Designing a nanobody against L-rhamnose mutarotase

The target is L-rhamnose mutarotase from Streptomyces, an enzyme that interconverts the alpha and beta forms of the sugar rhamnose. The site lies toward the end of the sequence shown and consists mostly of helices and loops. Every structure and binding outcome here is a computer prediction, and none has been measured in an experiment.

Target sequence: MRDFAFTLPIPDERVQELRDLLTEVRRPERISGLARRARHAGYHRERMFVQTGESGSFLIVYLEFDEDTDPLEFQKRLMSYQDEWTAWWDPQYTSFFQGDLAPHAELLFAWDHDE

The starting binder is a nanobody of 118 residues, with binding loops CDR1, CDR2 and CDR3 on a supporting framework. Residues are numbered sequentially along each chain, without an antibody numbering scheme.

Starting sequence: QVQLQESGGGLVQPGGSLRLSCAASGSKYPILVMGWYRQVPGKERELVATINIGGKTVFADSARGRFTISRGNAKNTVYLQMNNLKPEDTAVYYCWSLGFTPFLLSTWGQGTQVTVSS

Backbone model:
Amino acid sequence: MRDFAFTLPIPDERVQELRDLLTEVRRPERISGLARRARHAGYHRERMFVQTGESGSFLIVYLEFDEDTDPLEFQKRLMSYQDEWTAWWDPQYTSFFQGDLAPHAELLFAWDHDE
Amino acid sequence: QVQLQESGGGLVQPGGSLRLSCAASGSKYPILVMGWYRQVPGKERELVATINIGGKTVFADSARGRFTISRGNAKNTVYLQMNNLKPEDTAVYYCWSLGFTPFLLSTWGQGTQVTVSS
């Protein structure tokens, strides 16, 4: 698959913590670490959204890979990359992950405007 | 459901040594990364050292050269050897672990106090 997506329920009280973390990762010295890990893992685009509502709050993540990718091999490549950036990032980001999560989303439709 | 048990903290004089241990139990998945972070009251929790299942290590600059990190034979125990301890190393030291798929699951220990004072 070239497109990977998943959703993660986030406690309402932790949504601001997630925003603050993502603001910090945008700083120049932090974002370069994300770029290095992304290149190692084989993706070139990442989008992260939070959706808030009466039914709760959700993190939505989308990744676009350079080529067709097995999700399990992606996870292995991602975690094989270890440096000071991952040691800062992983504990904070994975703290939002709880229990067994749903499988990644199935891509049903893709269309690019290249005309 | 990974549980982490830390040991080895305590009071030591400057220049002394301590060895921290952390044992993980209850893991459904391979533990990919184990390590140590520390926290001084009023400050953010900071990296000390991590080690992955393949033995690759990461150290904070403050720890490099003075501390070493290793995993036990079963890979579910991590050790932090701290040498030439300084008053600045006084903190609560937390064990941290990261498990494998189907989703990345991480766990913190309860913390162990390390106090370096004359």
């Amino acid at each position: 698959m070239r497109d990977f997506a998943f959703t993660l329920p986030i406690p309402d009280e932790r949504v601001q913590e997630l925003r603050d973390l993502l603001t910090e990762v945008r700083r120049p010295e932090r974002i370069s670490g994300l770029a290095r890990r992304a290149r190692h893992a084989g993706y070139h685009r990442e989008r992260m959204f939070v959706q808030t509502g009466e039914s709760g709050s959700f993190l939505i993540v989308y990744l676009e890979f350079d080529e067709d990718t097995d999700p399990l091999e992606f996870q292995k490549r991602l975690m094989s990359y270890q440096d000071e950036w991952t040691a800062w990032w992983d504990p904070q980001y994975t703290s939002f992950f709880q229990g067994d999560l749903a499988p990644h989303a199935e891509l049903l439709f893709a269309w690019d405007h290249d005309e | 459901q990974v549980q982490l048990q830390e040991s080895g903290g305590g009071l030591v004089q400057p220049g002394g040594s301590l060895r921290l241990s952390c044992a993980a139990s209850g893991s459904k998945y391979p533990i990919l990364v184990m390590g140590w972070y520390r926290q001084v009251p009023g400050k953010e929790r900071e990296l000390v050292a991590t080690i992955n299942i393949g033995g690759k290590t990461v150290f904070a600059d403050s720890a490099r050269g003075r501390f070493t990190i290793s995993r036990g034979n079963a890979k579910n125990t991590v050790y932090l050897q701290m040498n030439n301890l300084k008053p600045e190393d006084t903190a609560v030291y937390y064990c941290w672990s990261l498990g494998f798929t189907p989703f990345l699951l991480s766990t913190w220990g309860q913390g162990t106090q390390v106090t370096v004072s004359s």

Each round makes a substitution in the parent, meaning the best design so far, and compares the result with that parent.

Q: Round 1 makes Asn52Thr in the binder's CDR2. What happens?

A: Computed binding goes down. Asn52 only grazes the target's Ser80 and Gln82, yet with threonine the complex cannot be modelled reliably. So light a contact hardly explains the loss, though a side chain that branches close to the backbone may suit this loop less well. The parent keeps Asn52.

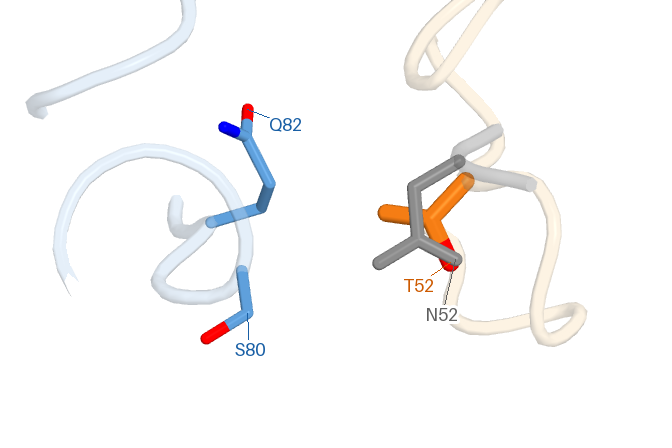
Asn52Thr beside the target's Ser80 and Gln82, with the old side chain in gray, the new one in orange and target residues in blue. Each close-up shows one of several predicted models, with close polar atoms joined by dashes; the description keeps to bonds found in a majority of the models.

Q: What does Val58Arg, also in CDR2, do in round 2?

A: It sends computed binding sharply down. Val58 rests against the target's Gln82, Asp83 and Glu84, while the arginine variant finds no dependable placement. A positive charge looks attractive beside acidic residues, but this spot probably needs the close fit of a compact nonpolar group. Valine stays.

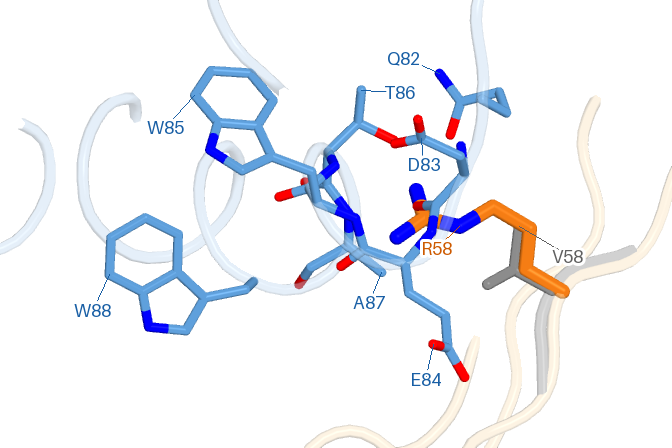
Val58Arg laid onto the parent's pose, near the target's Gln82 through Trp88.

Q: Round 3 moves to CDR3 with Ser106Val. How does it fare?

A: Computed binding goes down a long way. Ser106 forms a hydrogen bond with the target's Thr94, and the valine variant has no trustworthy pose. Valine lacks a hydroxyl and adds bulk, so it may both remove the bond and crowd the polar partner. Serine is retained.

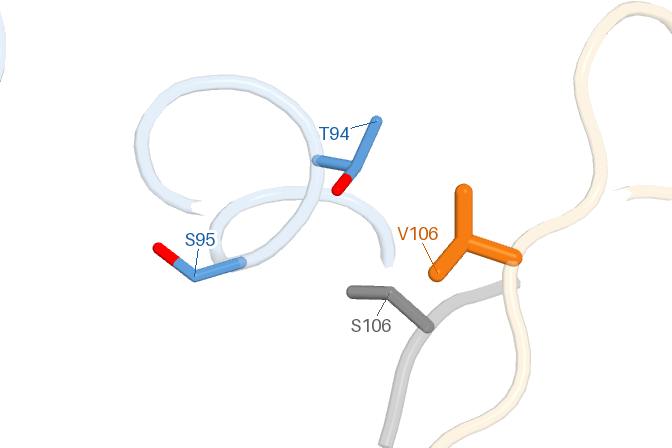
Ser106Val next to the target's Thr94 and Ser95.

Q: In round 4, CDR3 receives Leu104Pro. What is the result?

A: Computed binding goes up. Proline lies against the target's Met79, Thr94 and Phe97, just as leucine does, and elsewhere the binder's Asn52 gains a hydrogen bond to the backbone of the target's Ser80. Proline's ring restricts the backbone while still offering a nonpolar surface, so it may hold CDR3 in a shape that seats the whole binder better. This design becomes the parent.

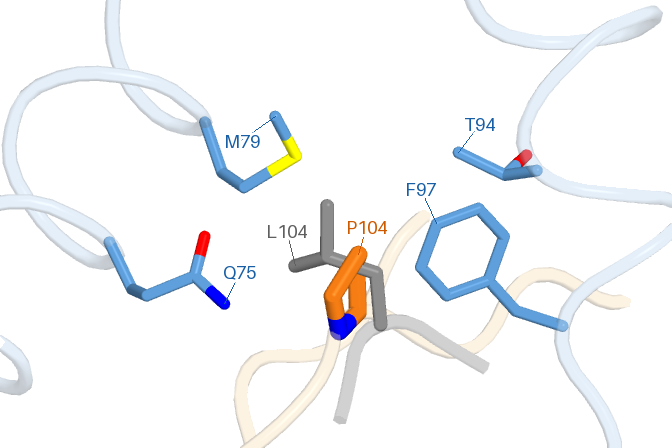
Leu104Pro among the target's Gln75, Met79, Thr94 and Phe97.

Q: Round 5 tries Leu32Phe in CDR1. Which way does the prediction move?

A: Computed binding goes up. Leu32 touches the target's Met79, and phenylalanine keeps that contact while reaching Ser80 as well. Methionine's flexible, sulfur-containing side chain often packs well against aromatic rings, and the broader face probably covers more of this helix. The parent now carries Leu32Phe + Leu104Pro.

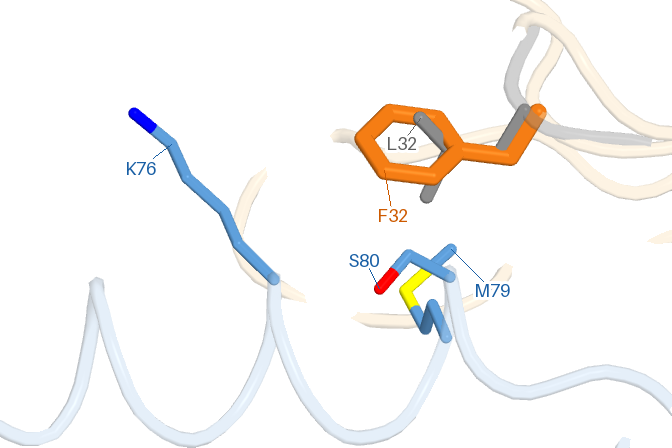
Leu32Phe near the target's Lys76, Met79 and Ser80.

Q: What follows from Leu98Phe, in CDR3, in round 6?

A: A steep drop in computed binding. Leu98 sits against the target's Met79 and Thr94. Phenylalanine keeps those partners and adds the target's Asp90, but the binder's Pro104 loses its contact with Thr94. The ring seems to win room at its neighbor's expense, and a carboxylate is a poor partner for an aromatic face. Leucine remains.

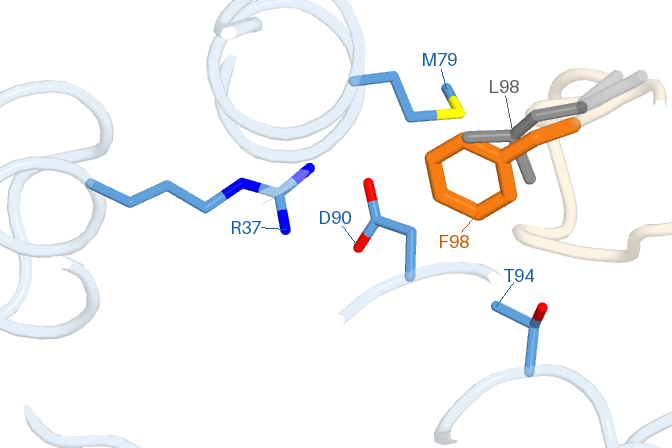
Leu98Phe with the target's Arg37, Met79, Asp90 and Thr94.

Q: Round 7 tests Pro104Val in CDR3. How does it compare with the parent?

A: Computed binding goes down. Where proline meets the target's Met79, Thr94 and Phe97, valine meets only Thr94. The two side chains are similar in size, which suggests that shape and backbone restraint matter more here than volume. Proline is kept.

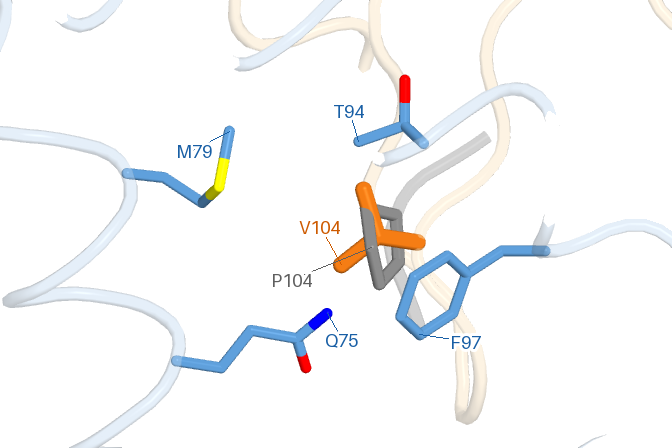
Pro104Val facing the target's Gln75, Met79, Thr94 and Phe97.

Q: What is the effect of Val58Thr, in CDR2, in round 8?

A: Computed binding goes down heavily. Valine's fit against the target's Gln82, Asp83 and Glu84 gives way to a complex that cannot be placed with confidence. Threonine has nearly the same shape, with a hydroxyl in place of a methyl group. Taken with the arginine result, this suggests that the position needs nonpolar packing despite its polar surroundings. Val58 stays.

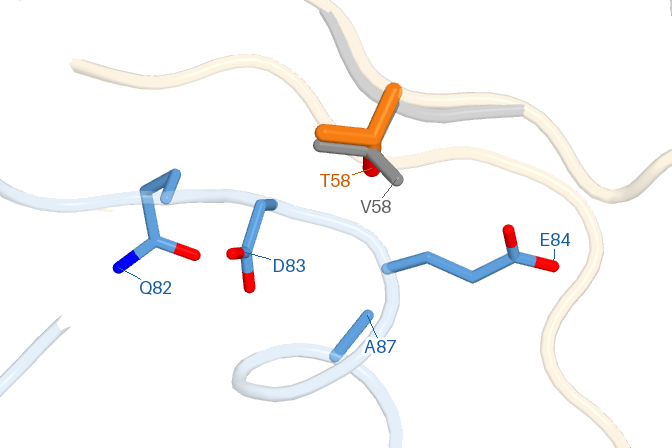
Val58Thr laid onto the parent's pose, beside the target's Gln82, Asp83, Glu84 and Ala87.

Q: Round 9 puts Pro104Trp into CDR3. What happens?

A: Down goes computed binding, by a wide margin. Proline nestles among the target's Met79, Thr94 and Phe97, whereas the tryptophan variant yields no reliable pose. The large indole ring is probably too much for this space, and the backbone restraint is lost too. The parent is unchanged.

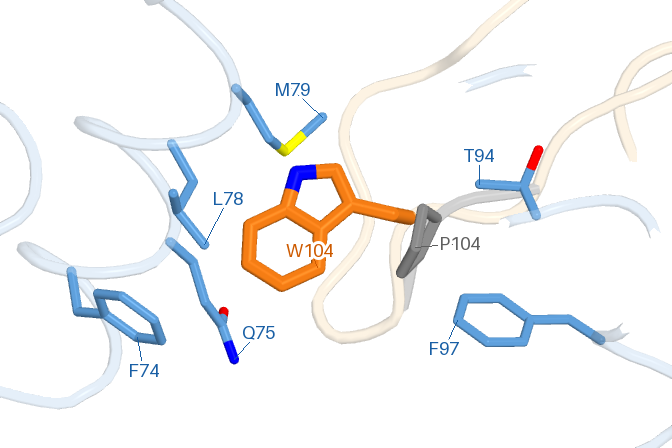
Pro104Trp near the target's Phe74, Gln75, Leu78, Met79, Thr94 and Phe97.

Q: How does Ser106Gly, in CDR3, turn out in round 10?

A: Computed binding goes down. The hydrogen bond to the target's Thr94 dwindles to a faint touch, and a new contact between the binder's Phe103 and the target's His104 does not make up for it. Both glycine and valine lack the hydroxyl, which points to that bond being useful. Glycine may cost less because it adds no bulk. Ser106 stays.

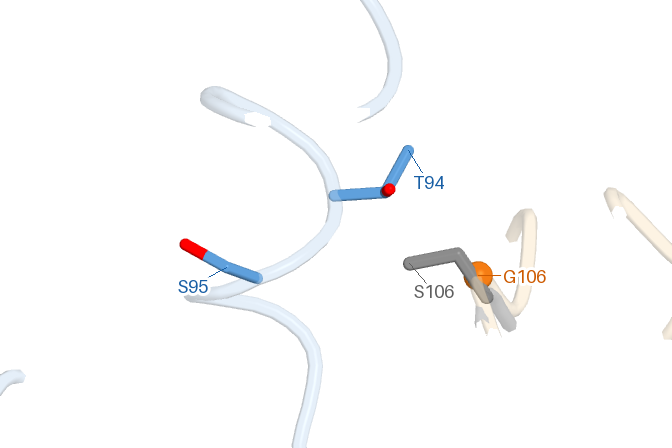
Ser106Gly beside the target's Thr94 and Ser95.

Q: Round 11 makes Pro104Ala in CDR3. What does the prediction say?

A: Computed binding goes down markedly. Alanine still touches the target's Phe97 but gives up proline's contacts with Met79 and Thr94. A lone methyl group is likely too small to span this patch, and it leaves the backbone freer than the ring does. Proline remains.

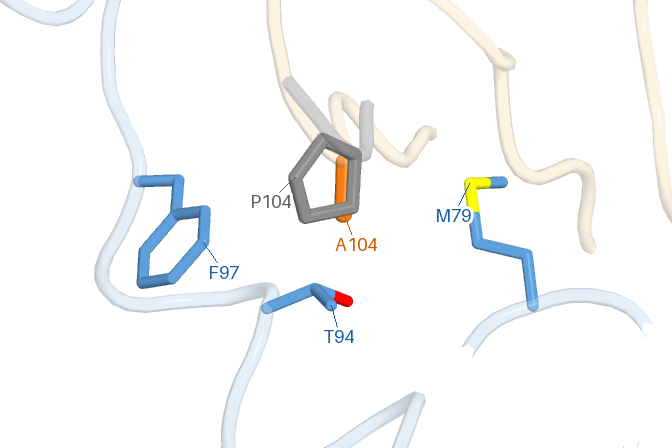
Pro104Ala with the target's Met79, Thr94 and Phe97.

Q: In round 12 the CDR3 substitution is Pro104Met. What comes of it?

A: It takes computed binding down. Methionine keeps the target's Thr94 and Phe97 but loses Met79, and the loop's other contacts shift. The backbone hydrogen bond to the target's Gln75 passes from the binder's Pro102 to its Phe100, while the binder's Phe103 picks up the target's Gln75 and Leu78. The added contacts may simply reflect a looser loop settling into a less favorable arrangement. The parent keeps proline.

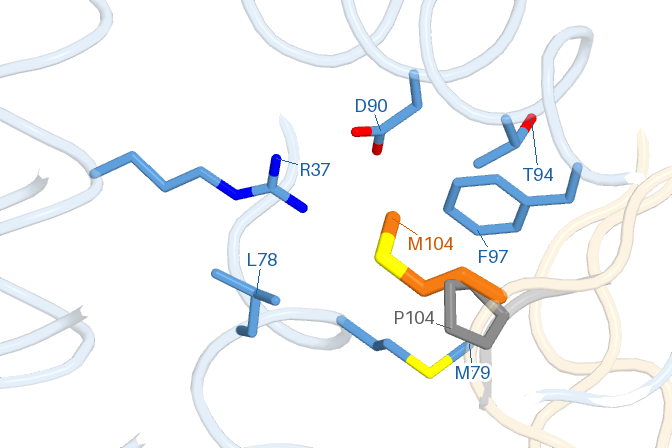
Pro104Met among the target's Arg37, Leu78, Met79, Asp90, Thr94 and Phe97.

Q: Round 13 tries Trp96His at the start of CDR3. How does it fare?

A: The fall in computed binding is large. Trp96 lies against the target's Asp90 and Pro91, and with histidine no convincing pose emerges. A proline ring packs well on a broad aromatic face, which the smaller, more polar histidine probably cannot supply. Tryptophan is retained.

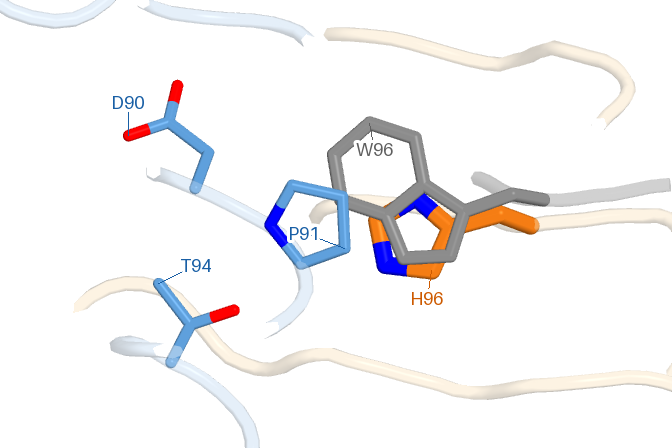
Trp96His near the target's Asp90, Pro91 and Thr94.

Q: What does Trp96Leu do at the same position in round 14?

A: Computed binding goes far down. Tryptophan's packing on the target's Asp90 and Pro91 is again replaced by an uncertain pose. Histidine offers a ring and leucine offers hydrophobicity, but neither suffices, so the size and flat surface of the indole appear to matter. Trp96 stays.

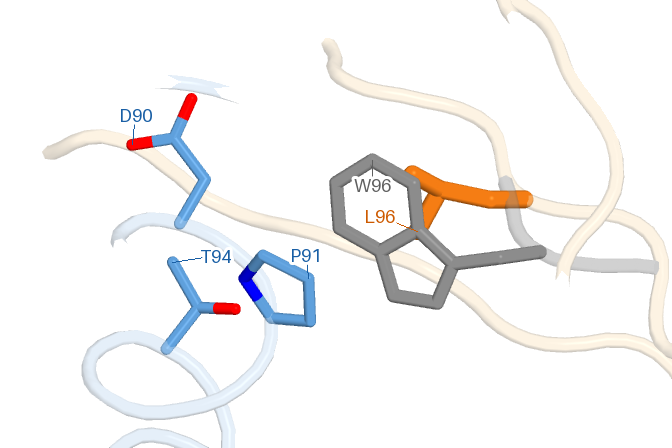
Trp96Leu near the target's Asp90, Pro91 and Thr94.

Q: Round 15 makes Leu98Ile in CDR3. What is the outcome?

A: Computed binding goes down sharply. The binder adopts a different pose, in which isoleucine touches the target's Phe97 and Leu101 instead of leucine's partners, Met79 and Thr94. The two residues are isomers, but isoleucine branches closer to the backbone, and that difference seems enough to upset the original fit. Leucine is kept.

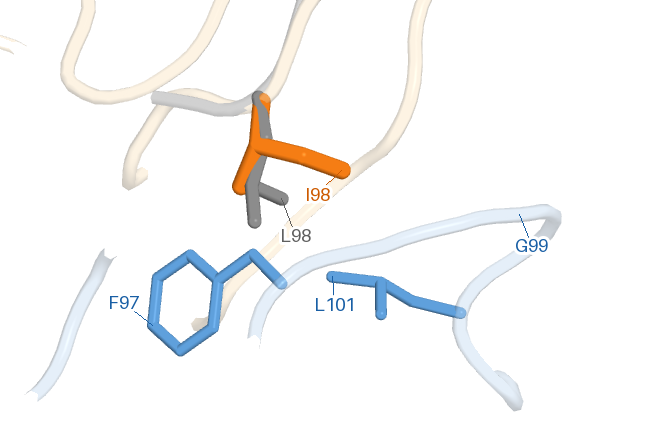
Leu98Ile with the old binder laid onto the new pose, near the target's Phe97, Gly99 and Leu101.

Q: Round 16 applies Pro104Leu, restoring the starting residue at this CDR3 position. What happens?

A: Computed binding goes down. Leucine touches the target's Met79, Thr94 and Phe97 as proline does, but the binder's Pro102 loses its backbone hydrogen bond to the target's Gln75, and the binder's Thr101 bonds to Gln75 instead. This agrees with round 4. Because the direct partners are the same, proline's advantage probably lies in how it shapes the loop. Pro104 stays.

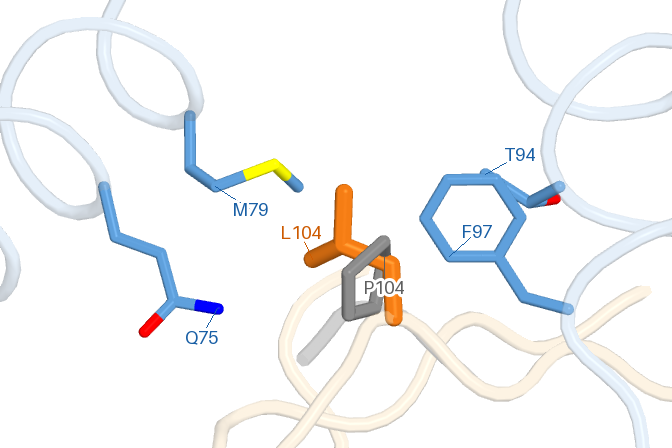
Pro104Leu among the target's Gln75, Met79, Thr94 and Phe97.

Q: What is the result of Leu98Gly, in CDR3, in round 17?

A: Computed binding goes down substantially. Glycine makes no lasting contact where leucine packs on the target's Met79 and Thr94. The binder's Phe100 also loses its packing on the target's Gln75, and Pro102 loses its backbone hydrogen bond there, although the binder's Thr101 gains a bond to that residue. Leu98 appears both to fill space and to support the rest of CDR3, and it remains in the parent.

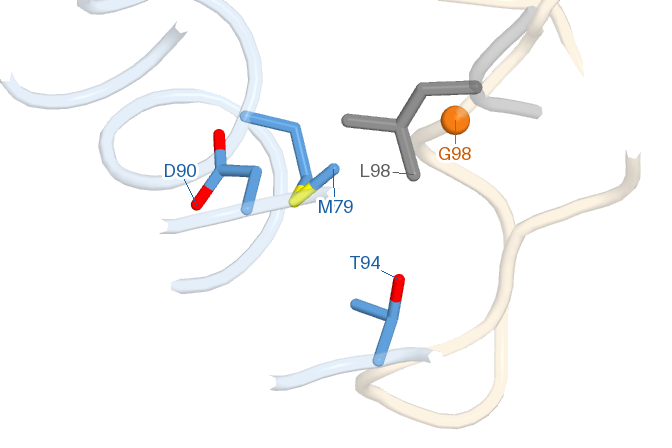
Leu98Gly with the target's Met79, Asp90 and Thr94.

Q: Round 18 makes Gly54Glu in CDR2. How does it compare with the parent?

A: Computed binding goes up. Neither glycine nor glutamate makes a persistent contact with the target, so the contacts do not explain the gain. An effect on loop flexibility or surface charge is possible but unproven. This design becomes the parent.

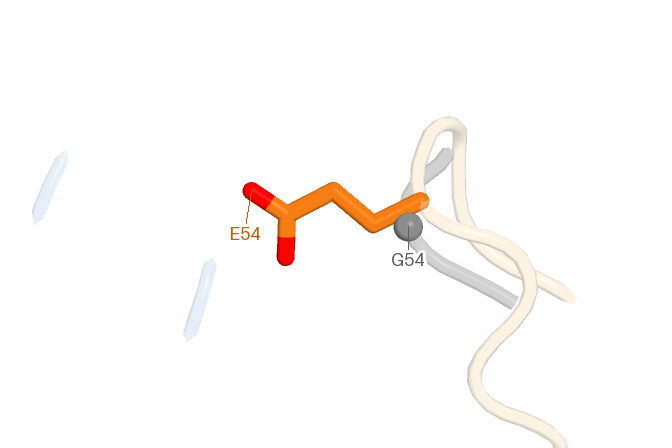
Gly54Glu, with no target residue close enough to be drawn.

The best design overall carries Leu32Phe + Gly54Glu + Leu104Pro. Its computed binding is far above that of the starting nanobody, though its interface is predicted with only moderate confidence.

Final sequence: QVQLQESGGGLVQPGGSLRLSCAASGSKYPIFVMGWYRQVPGKERELVATINIEGKTVFADSARGRFTISRGNAKNTVYLQMNNLKPEDTAVYYCWSLGFTPFPLSTWGQGTQVTVSS

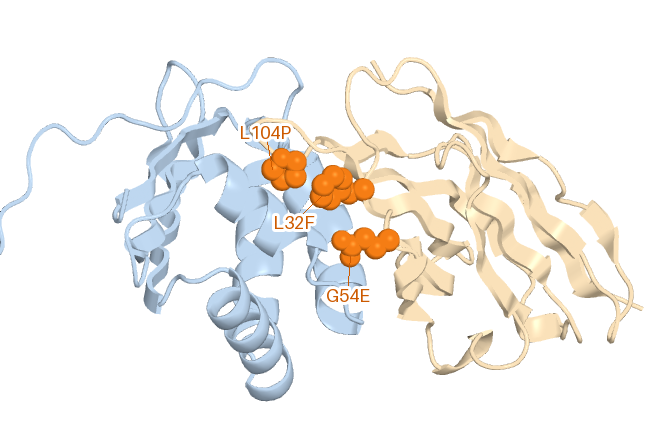
The whole final complex, with the target in pale blue, the binder in pale orange and the side chains that differ from the start as orange spheres.

The predictions favor a binder that covers the target's Met79, Thr94 and Phe97 with closely fitted nonpolar side chains. On the binder, that means an aromatic ring at position 32, leucine at 98 and proline at 104. In the final model Phe32 and Leu98 meet the target's Met79, while Pro104 rests on Thr94 and Phe97. Around this center, the predictions favor tryptophan at binder position 96 against the target's Asp90 and Pro91, a small hydroxyl at 106 to bond with Thr94, and valine at 58 against Gln82 through Glu84. In CDR2, asparagine is preferred to threonine at 52, and glutamate to glycine at 54, for reasons that remain unclear.

Other modelled contacts go untested by substitution. The binder's Phe100 and Phe103 extend the nonpolar surface toward the target's Leu72 and Phe6, respectively, and the CDR3 backbone hydrogen bonds to the target's Gln75. From the framework, Tyr37, Leu47 and Trp108 together cover the target's Ala87 and Pro91, and Arg64 forms a salt bridge with the target's Glu84.

The predictions argue against a polar or charged side chain at binder position 58, a smaller one at 96, and loss of the hydroxyl at 106. They also disfavor changing the size or branching of Leu98 and giving up the ring of Pro104, especially for something very large or very small. At this site, exact fit appears to count for more than extra contacts.